The target is a DUF6922 domain-containing protein from Bacillota.

Target sequence: MDSQTQIPEKFKKFFWDIEFEDLDIQRHKAFIITRLLNFGDQDCIKWLFSTYSKGEIKDVVKNSRSLLKKPARFWQLYFDLKEDEMRCFEVFKKMEGMFPF

Starting nanobody (VHH), numbered sequentially along the chain: QLQLVESGGGLVQPGGSLRLSCAASGFDILGSMMAWVRQPHGKGLEYIATIVVVLGLIYYSDSVKGRFTISRDNAKNTLYLQMNSLKPEDTAMYYCARLKFDEDPRIDYKGQGTQVTVSS

Backbone model:
């Protein structure tokens, strides 16, 4: 029997634009982590760090193109990362003047 | 057929107010991330207010913070922008937009726009 953790139902609201029951915590790891780092509450963050390793979460922070500016700054500081180590800052520069949030 | 129809633009004096509306059809704004964007003549698009509708999570640009208020009426499938303390710098074409954040942040759909002109 697979004892793999499923996404708690109380977090369904953070996945407003997809079929929540289709999410797989292994297959959709990058998407789930990015979404909850952007929009999740404290309970979401606790669940993320209990479900994925710190290294897995850090890898997503480095490689995501869709972190929002405020979350990106927070997680940059949390993981002690330089801007050039995070792909989302390349996206911000490319979109300067179009996406100021 | 998806449609976003902006209305409520016009000519207003500095310090005045306007309320923009955006009627959406073909999709449910409740399941969307929506924005007001503006384009001054001869310039690029500026995001001014963004909402994740189901969460009620709202972001404003610094240029409009404290003066503009985004809101919605889910039953009417309509997005609003209340604009107070208008300045000549707010003169632009104003668009309602739906956003996607699957891989790259982008505008998925944008309306035809409504002109706002702030002039004495």
């Amino acid at each position: 029997m697979d004892s793999q953790t499923q996404i708690p139902e109380k977090f369904k609201k953070f996945f407003w634009d997809i079929e929540f029951e289709d999410l797989d915590i292994q297959r959709h790891k990058a998407f789930i982590i990015t979404r909850l780092l952007n929009f999740g509450d404290q309970d979401c963050i606790k669940w993320l760090f209990s479900t994925y390793s710190k290294g897995e979460i850090k890898d997503v922070v480095k490689n995501s193109r869709s972190l929002l500016k405020k979350p990106a700054r927070f997680w940059q500081l949390y993981f002690d990362l330089k801007e050039d180590e995070m792909r989302c800052f390349e996206v911000f520069k490319k979109m300067e003047g179009m996406f100021p949030f | 057929q998806l449609q976003l129809v902006e209305s409520g633009g016009g000519l207003v004096q500095p310090g005045g107010s306007l309320r923009l509306s955006c009627a959406a059809s073909g999709f449910d704004i409740l399941g969307s991330m929506m924005a007001w964007v503006r384009q001054p003549h001869g310039k690029g698009l500026e995001y001014i207010a963004t909402i994740v509708v189901v969460l009620g999570l709202i972001y404003y640009s610094d240029s409009v913070k404290g003066r503009f208020t985004i809101s919605r009426d889910n039953a009417k499938n309509t997005l609003y922008l209340q604009m107070n303390s208008l300045k000549p710098e707010d003169t632009a074409m104003y668009y309602c937009a739906r956003l996607k954040f699957d891989e790259d942040p982008r505008i998925d759909y944008k309306g035809q726009g409504t002109q706002v002109t702030v002039s004495s």

Every structure here, and every gain, loss or lack of change, is a computational estimate rather than a measurement.

## Mutant 1: positions 55 and 106

With isoleucine in place of both Leu55 and Arg106 of the nanobody, predicted binding is much weaker. Leu55 lies against the target's Lys13, Phe14, Trp16 and Phe39, while Arg106 only grazes target Phe99. The mutant cannot be placed reliably on the target. Reshaping the well-connected leucine may be the cause, but neither swap is isolated. The starting design remains the template.

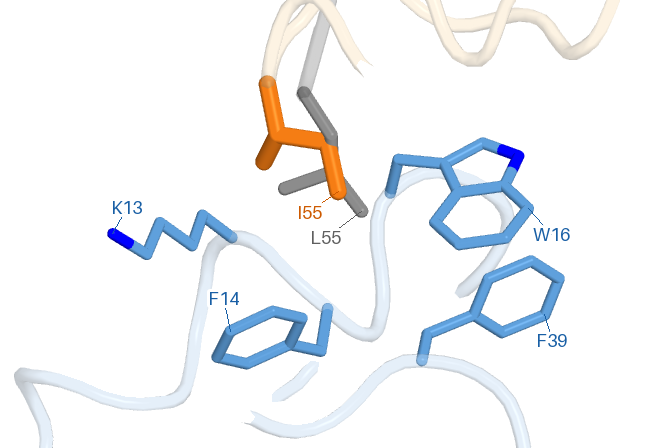
Isoleucine in place of Leu55, with the old side chain gray, the new one orange, and target Lys13, Phe14, Trp16 and Phe39 blue. Throughout, dashed lines are the polar contacts of just the one model drawn; the text follows the consensus of the predictions, so the two can differ.

## Mutant 2: positions 54 and 105

Glycine in place of Val54, together with isoleucine in place of Pro105, has a negative predicted effect. In the template, Val54 rests on target Trp16 and Pro105 on target Ser66. Glycine removes a hydrophobic side chain, and both swaps could loosen their loops, but there is no dependable model of the new contacts. The pair is dropped.

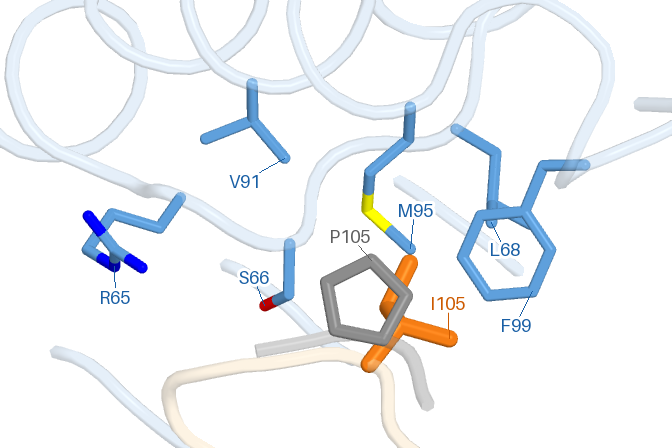
Isoleucine in place of Pro105, shown with target Arg65, Ser66, Leu68 and Phe99.

## Mutant 3: position 105

Isoleucine in place of Pro105, this time alone, gives higher predicted affinity. The proline's contact with target Ser66 gives way to contacts with the target's Phe99 and Phe101, aromatic loop residues that plausibly suit a larger hydrophobic partner. The comparison also points to Gly54 as the liability in the previous mutant. Ile105 enters the template.

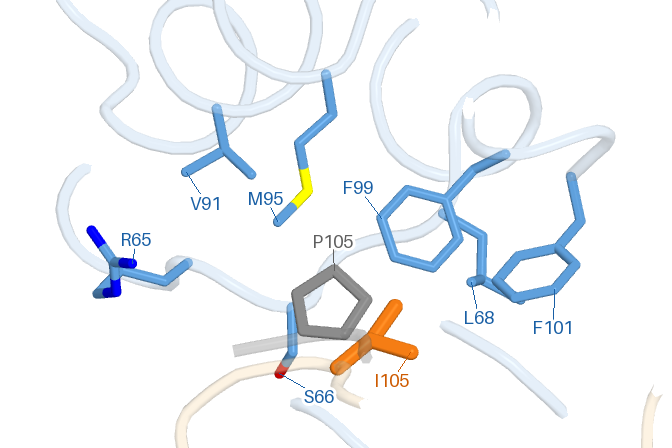
Isoleucine in place of Pro105, with target Ser66, Phe99 and Phe101 among the residues drawn.

## Mutant 4: position 101

Predicted binding is weaker with asparagine in place of the nanobody's own Phe101. The phenylalanine touches target Phe39 and Leu68, and its backbone hydrogen-bonds to target Arg35. The mutant's position on the target is uncertain, but a small polar amide is probably a poor partner for those hydrophobic side chains. The template is unchanged.

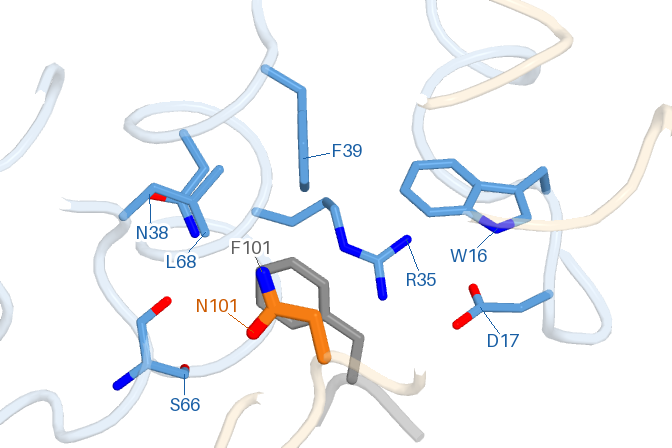
Asparagine in place of nanobody Phe101, shown with target Arg35, Phe39 and Leu68.

## Mutant 5: positions 54 and 104

Leucine in place of Val54 and proline in place of Asp104 leave predicted affinity about the same. Position 54 shifts its contact from target Trp16 to Lys13. Proline gives up the salt bridge to target Arg65 and instead leans on that residue and target Val91.

Nearby, nanobody Glu103 gains hydrogen bonds to Arg65, while backbone hydrogen bonds to target Arg35 and Ser66 disappear. The gains and losses may cancel, and neither swap is kept.

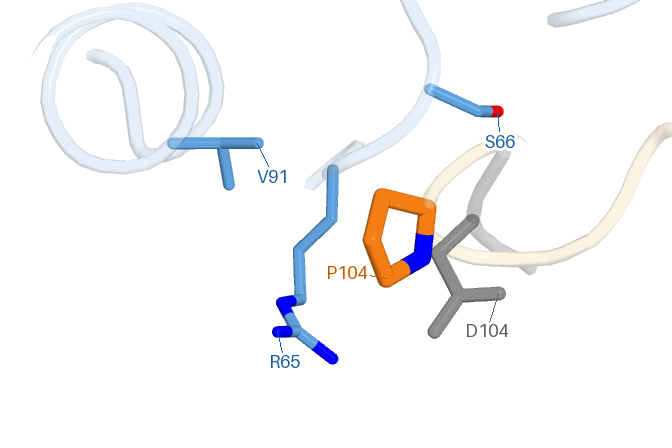
Proline in place of Asp104, shown with target Arg65, Ser66 and Val91.

## Mutant 6: position 50

The predicted effect of valine in place of Thr50 is positive. Both residues sit against target Phe101 and are similar in shape, but valine carries a methyl group where threonine has a hydroxyl. A fully nonpolar surface probably suits the aromatic ring better. The gain comes even though nanobody Met33 and Ile105 lose touch with that ring and Tyr47 loses a backbone hydrogen bond to target Met98. Val50 joins the template.

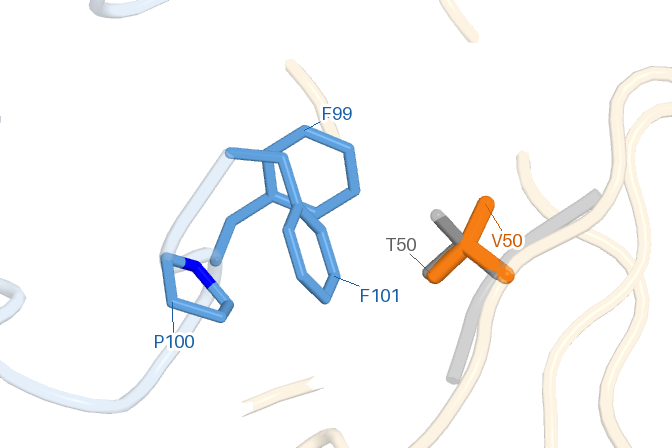
Valine in place of Thr50, shown with target Phe99, Pro100 and Phe101.

## Mutant 7: positions 31 and 54

With arginine in place of Gly31 and asparagine in place of Val54, predicted binding is stronger. Gly31 hardly reaches target Trp16 and Asp17, whereas arginine hydrogen-bonds to the backbone of target Ile18 and forms a salt bridge with target Glu19. Asn54 preserves valine's contact with Trp16 and adds a hydrogen bond to the backbone of target Lys13.

Both swaps supply polar partners for this stretch of the target, so either could account for the gain. Both are carried forward.

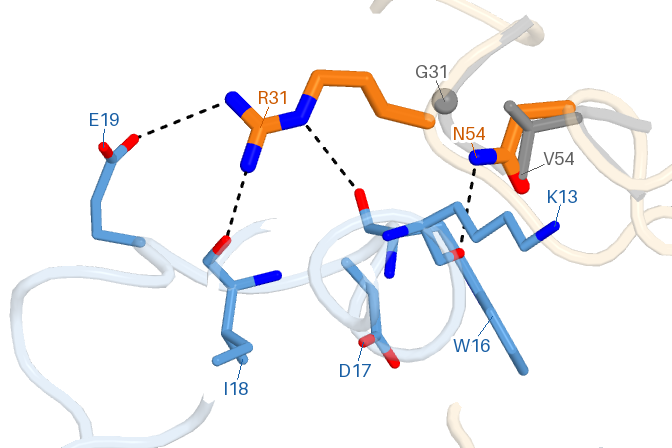
Arginine in place of Gly31 and asparagine in place of Val54, shown with target Lys13, Trp16, Ile18 and Glu19.

## Mutant 8: positions 33 and 103

Tyrosine in place of Met33, paired with phenylalanine in place of Glu103, makes predicted affinity much lower. Met33 lies against target Phe99, but tyrosine only brushes it and the target's Trp16 and Leu68. Phe103 makes fuller contact with target Arg65 than glutamate does, while nanobody Tyr47 loses target Pro100. A rigid ring may fit poorly where flexible methionine sits, though the lost negative charge near Arg65 could also matter. Both swaps are discarded.

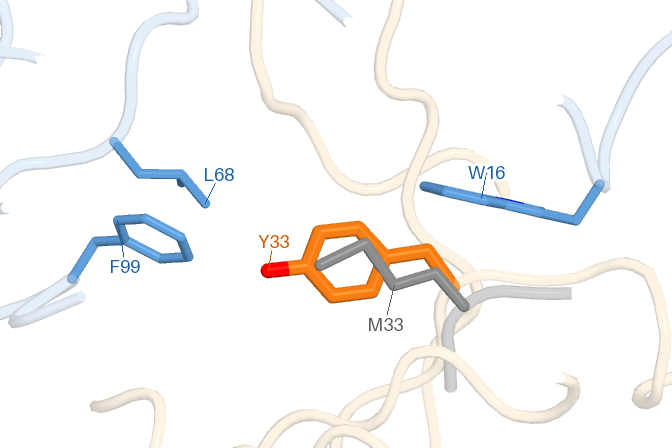
Tyrosine in place of Met33, shown with target Trp16, Leu68 and Phe99.

## Mutant 9: positions 101 and 107

Isoleucine in place of nanobody Phe101 and leucine in place of Ile107 have a positive predicted effect. Ile101 retains the backbone hydrogen bond to target Arg35 and the contact with target Phe39, but no longer reaches target Ser66 or Leu68. Its neighbour Asp102 gains a contact with target Phe31.

Position 107 has no consistent target contact before or after, although it could act indirectly. The smaller residue at 101 may let the loop settle better. The template takes both swaps.

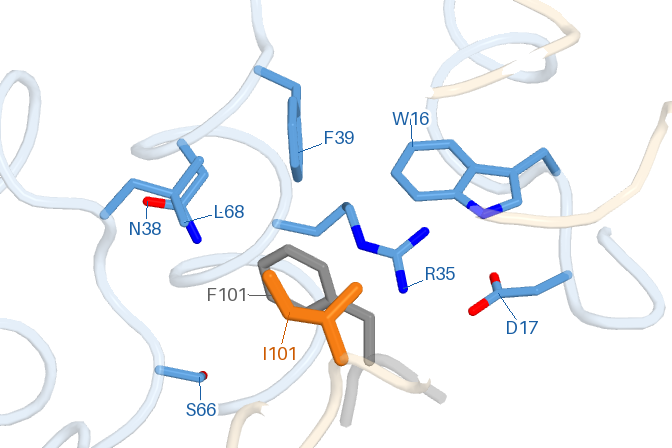
Isoleucine in place of nanobody Phe101, shown with target Arg35, Phe39, Ser66 and Leu68.

## Mutant 10: positions 55 and 104

Predicted binding is far weaker with isoleucine in place of Leu55 and phenylalanine in place of Asp104. Ile55 still meets target Lys13 and Phe14 but loses Trp16. Phe104 cannot form the salt bridge with target Arg65 and makes little contact in return. The nanobody's backbone hydrogen bonds to target Arg35 and Ser66 also vanish. New contacts from Ile101 and Ile105 apparently cannot offset disruption in two places, and the template stands.

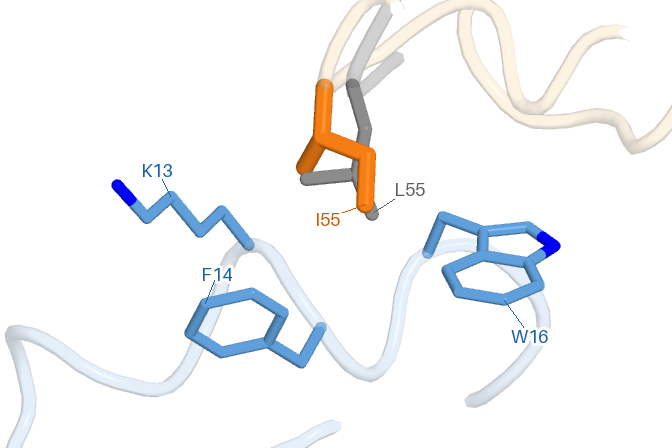
Isoleucine in place of Leu55, shown with target Lys13, Phe14 and Trp16.

## Mutant 11: positions 55 and 103

Phenylalanine in place of Leu55, with methionine in place of Glu103, has a strongly negative predicted effect. The ring touches target Phe14 and Phe39 but gives up Lys13 and Trp16. Nanobody Val52 also loses Phe39, and Asn54 loses its hydrogen bond to Lys13. Position 103 stays at the fringe of the interface with either side chain, so crowding at 55 is the likelier, though unproven, cause. Neither swap is retained.

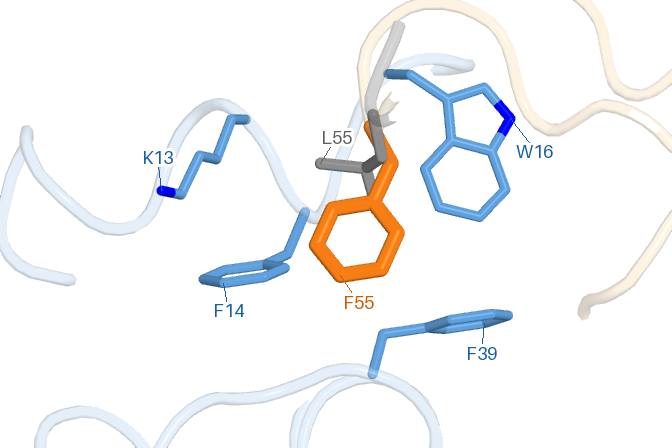
Phenylalanine in place of Leu55, shown with target Lys13, Phe14, Trp16 and Phe39.

## Mutant 12: position 33

Isoleucine in place of Met33 is roughly neutral for predicted binding. It turns a glancing contact with target Trp16 into a fuller one, and nanobody Val50, Tyr59 and Ser61 pick up target Phe99. However, Ile105 loses Phe99 and Leu57 loses target Phe39. Contact seems to be redistributed with no net benefit, and the template keeps Met33.

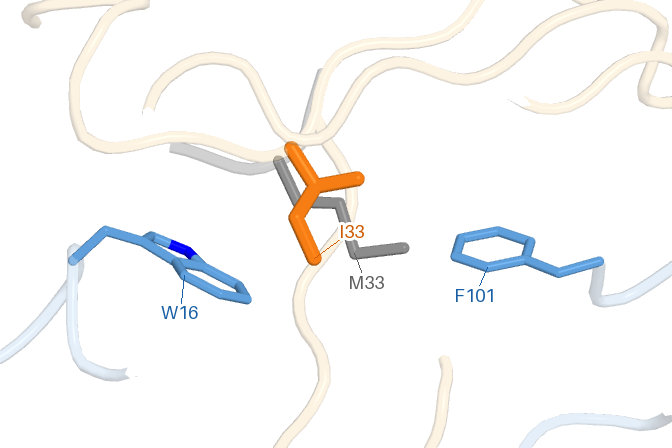
Isoleucine in place of Met33, shown with target Trp16 and Phe101.

## Mutant 13: position 101

With tyrosine in place of Ile101, predicted affinity is much lower. Tyrosine preserves isoleucine's interactions, presses against target Trp16, Arg35 and Ser66, and hydrogen-bonds to target Asn38 and the Ser66 backbone. The one loss is between nanobody Asp102 and target Phe31. These contacts do not explain so large a drop, which shows that a richer set of interactions need not mean a better design. Ile101 stays.

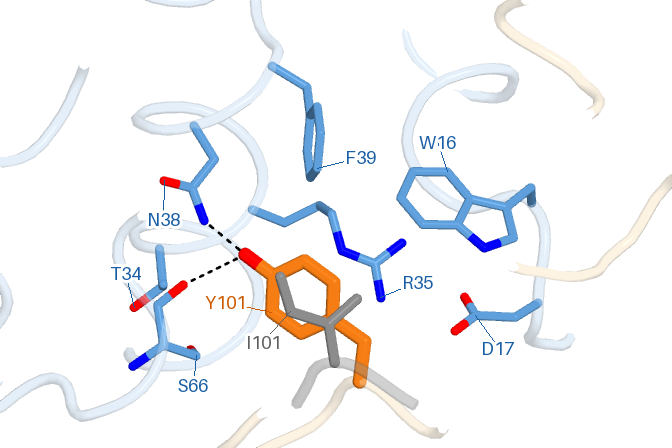
Tyrosine in place of Ile101, shown with target Trp16, Arg35, Asn38, Phe39 and Ser66.

## Mutant 14: position 59

Proline in place of Tyr59 makes predicted binding far weaker. Either residue touches target Phe101. Elsewhere, nanobody Met33, Leu55 and Leu57 gain contacts, while Asn54 loses its hydrogen bond to target Lys13. These shifts say little about the size of the loss. Proline restricts the backbone and lacks an amide hydrogen, so it may distort the nanobody strand that carries it. The template retains Tyr59.

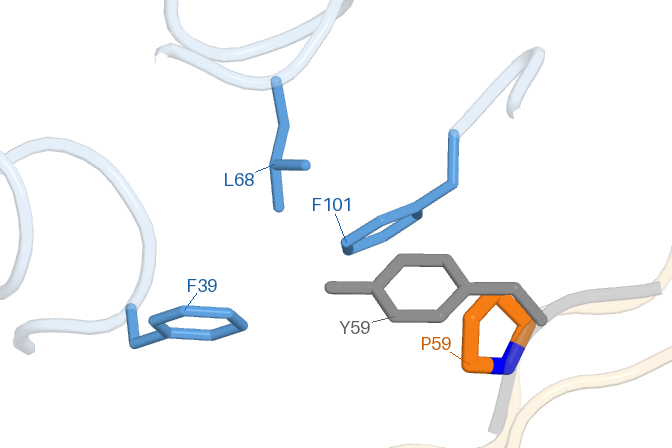
Proline in place of Tyr59, shown with target Phe39, Leu68 and Phe101.

## Mutant 15: position 101

Putting phenylalanine back in place of Ile101 has a negative predicted effect. The ring regains target Leu68 while keeping the contact with target Phe39 and the backbone hydrogen bond to target Arg35, so lost contacts are no explanation. Because Leu107 is still present, this mutant isolates the advantage of Ile101, which stays. Taken with asparagine and tyrosine, it suggests that the site prefers a side chain that is both compact and hydrophobic.

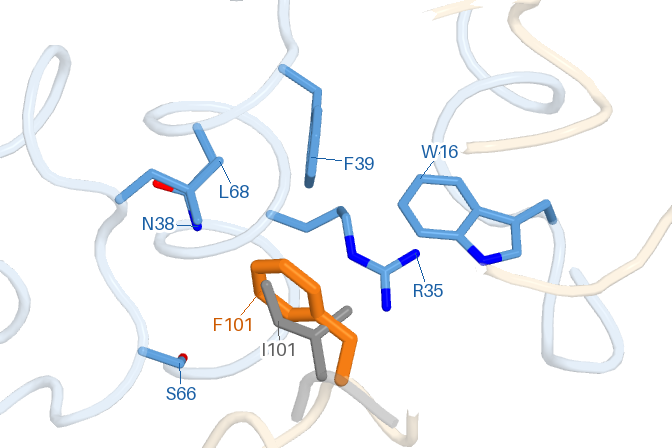
Phenylalanine in place of Ile101, shown with target Arg35, Phe39 and Leu68.

## Mutant 16: positions 31 and 105

Predicted affinity is far lower with glycine in place of Arg31 and methionine in place of Ile105. Glycine forfeits arginine's close contact with target Trp16 and its hydrogen bond to the backbone of target Ile18. Methionine keeps target Phe99 but trades Ser66 for Leu68. Nanobody Val52 also loses target Phe39, and Ile101 its hydrogen bond to target Arg35. Either swap could be responsible, and both are dropped.

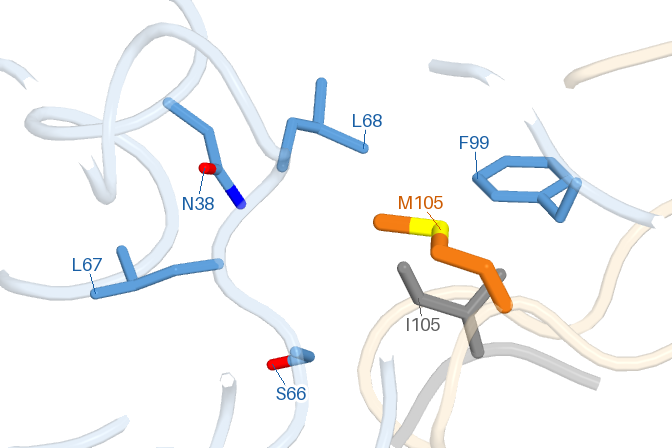
Methionine in place of Ile105, shown with target Ser66, Leu68 and Phe99.

## Mutant 17: position 54

Glycine in place of Asn54 leaves predicted binding essentially unchanged. The hydrogen bond to target Lys13 and the contact with target Trp16 both go, while nanobody Met33 now lies against Trp16. Glycine is costly here in mutant 2, so its effect seems to depend on the surrounding design, perhaps because Arg31 now also holds this target loop. The template keeps Asn54.

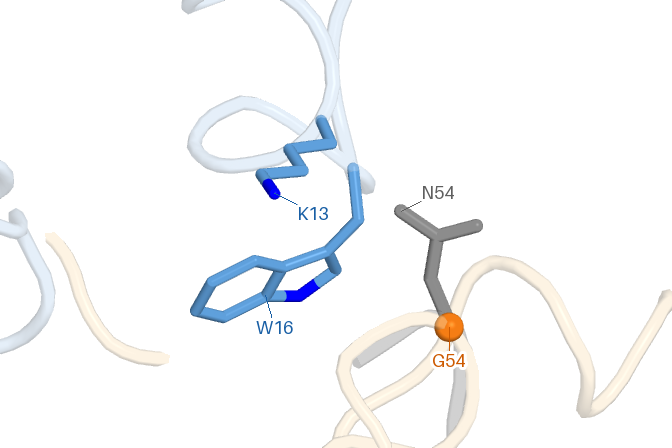
Glycine in place of Asn54, shown with target Lys13 and Trp16.

## Mutant 18: position 52

The predicted effect of tryptophan in place of Val52 is strongly negative. Valine nestles against the target's Trp16 and Phe39, and the mutant yields no trustworthy arrangement of the complex. A space that suits valine probably has no room for a bulky indole ring. Val52 remains in the template.

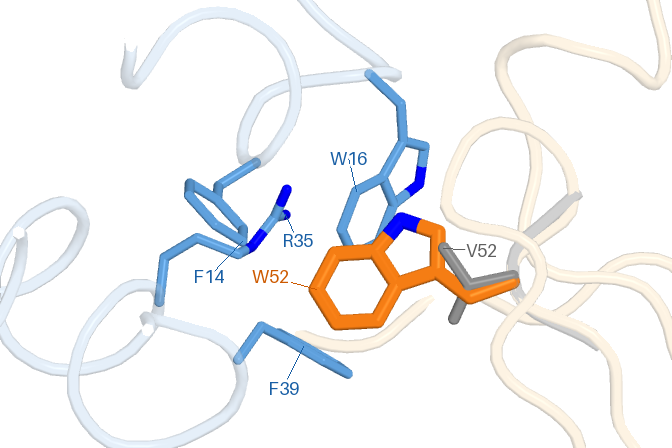
Tryptophan in place of Val52, overlaid on the template's pose with target Phe14, Trp16, Arg35 and Phe39.

## Mutant 19: positions 102 and 104

With tyrosine in place of Asp102 and glutamate in place of Asp104, predicted affinity holds about level. Tyr102 keeps the contact with target Phe31 and the hydrogen bond to target Ser66, which comes from the nanobody's backbone. Glu104 preserves the salt bridge with target Arg65, although nanobody Ile105 slips away from Ser66. The largely conserved interactions probably explain the neutral result, and neither swap is adopted.

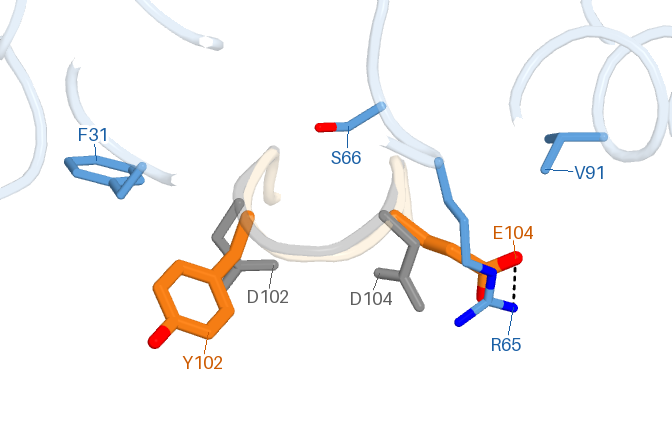
Tyrosine in place of Asp102 and glutamate in place of Asp104, shown with target Phe31, Arg65, Ser66 and Val91.

## The resulting design

The best design overall is mutant 9, which differs from the start by Arg31, Val50, Asn54, Ile101, Ile105 and Leu107. Its predicted binding is much stronger than that of the starting nanobody, and its interface is modelled with confidence.

Final sequence: QLQLVESGGGLVQPGGSLRLSCAASGFDILRSMMAWVRQPHGKGLEYIAVIVVNLGLIYYSDSVKGRFTISRDNAKNTLYLQMNSLKPEDTAMYYCARLKIDEDIRLDYKGQGTQVTVSS

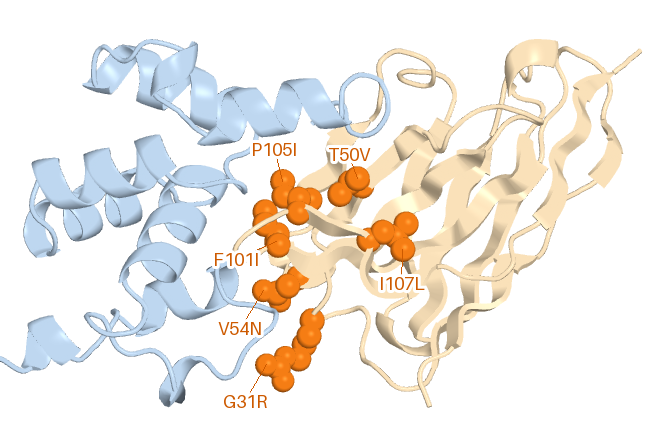
The whole final complex, with the target pale blue, the nanobody pale orange and the side chains that differ from the start as orange spheres.

## What this target wants from a binder

The predictions favor modestly sized aliphatic side chains against the target's aromatic residues. Nanobody Val52, Leu55, Leu57 and Ile101 cover the patch formed by target Phe14, Trp16 and Phe39. Val50 and Ile105, each beneficial as a single swap, join Tyr47 and Tyr59 against the target loop from Met98 to Phe101.

Around these patches, the favored design has polar links: Arg31 to the backbone of target Ile18, the backbone at 101 and 102 to target Arg35 and Ser66, and an acidic side chain at 104 to target Arg65. There is some latitude here. Asn54 is dispensable in the final design, 102 accepts tyrosine alongside Glu104, and one neutral double mutant lacks the salt bridge altogether.

The predictions argue against tryptophan at 52, proline at 59, and aromatic or small polar residues at 101. They also favor leaving Leu55 alone, since every mutant that replaces it fares much worse, although each carries a second swap. On this surface, a side chain that fits while preserving its neighbours' interactions appears to be worth more than a larger one that touches more of the target.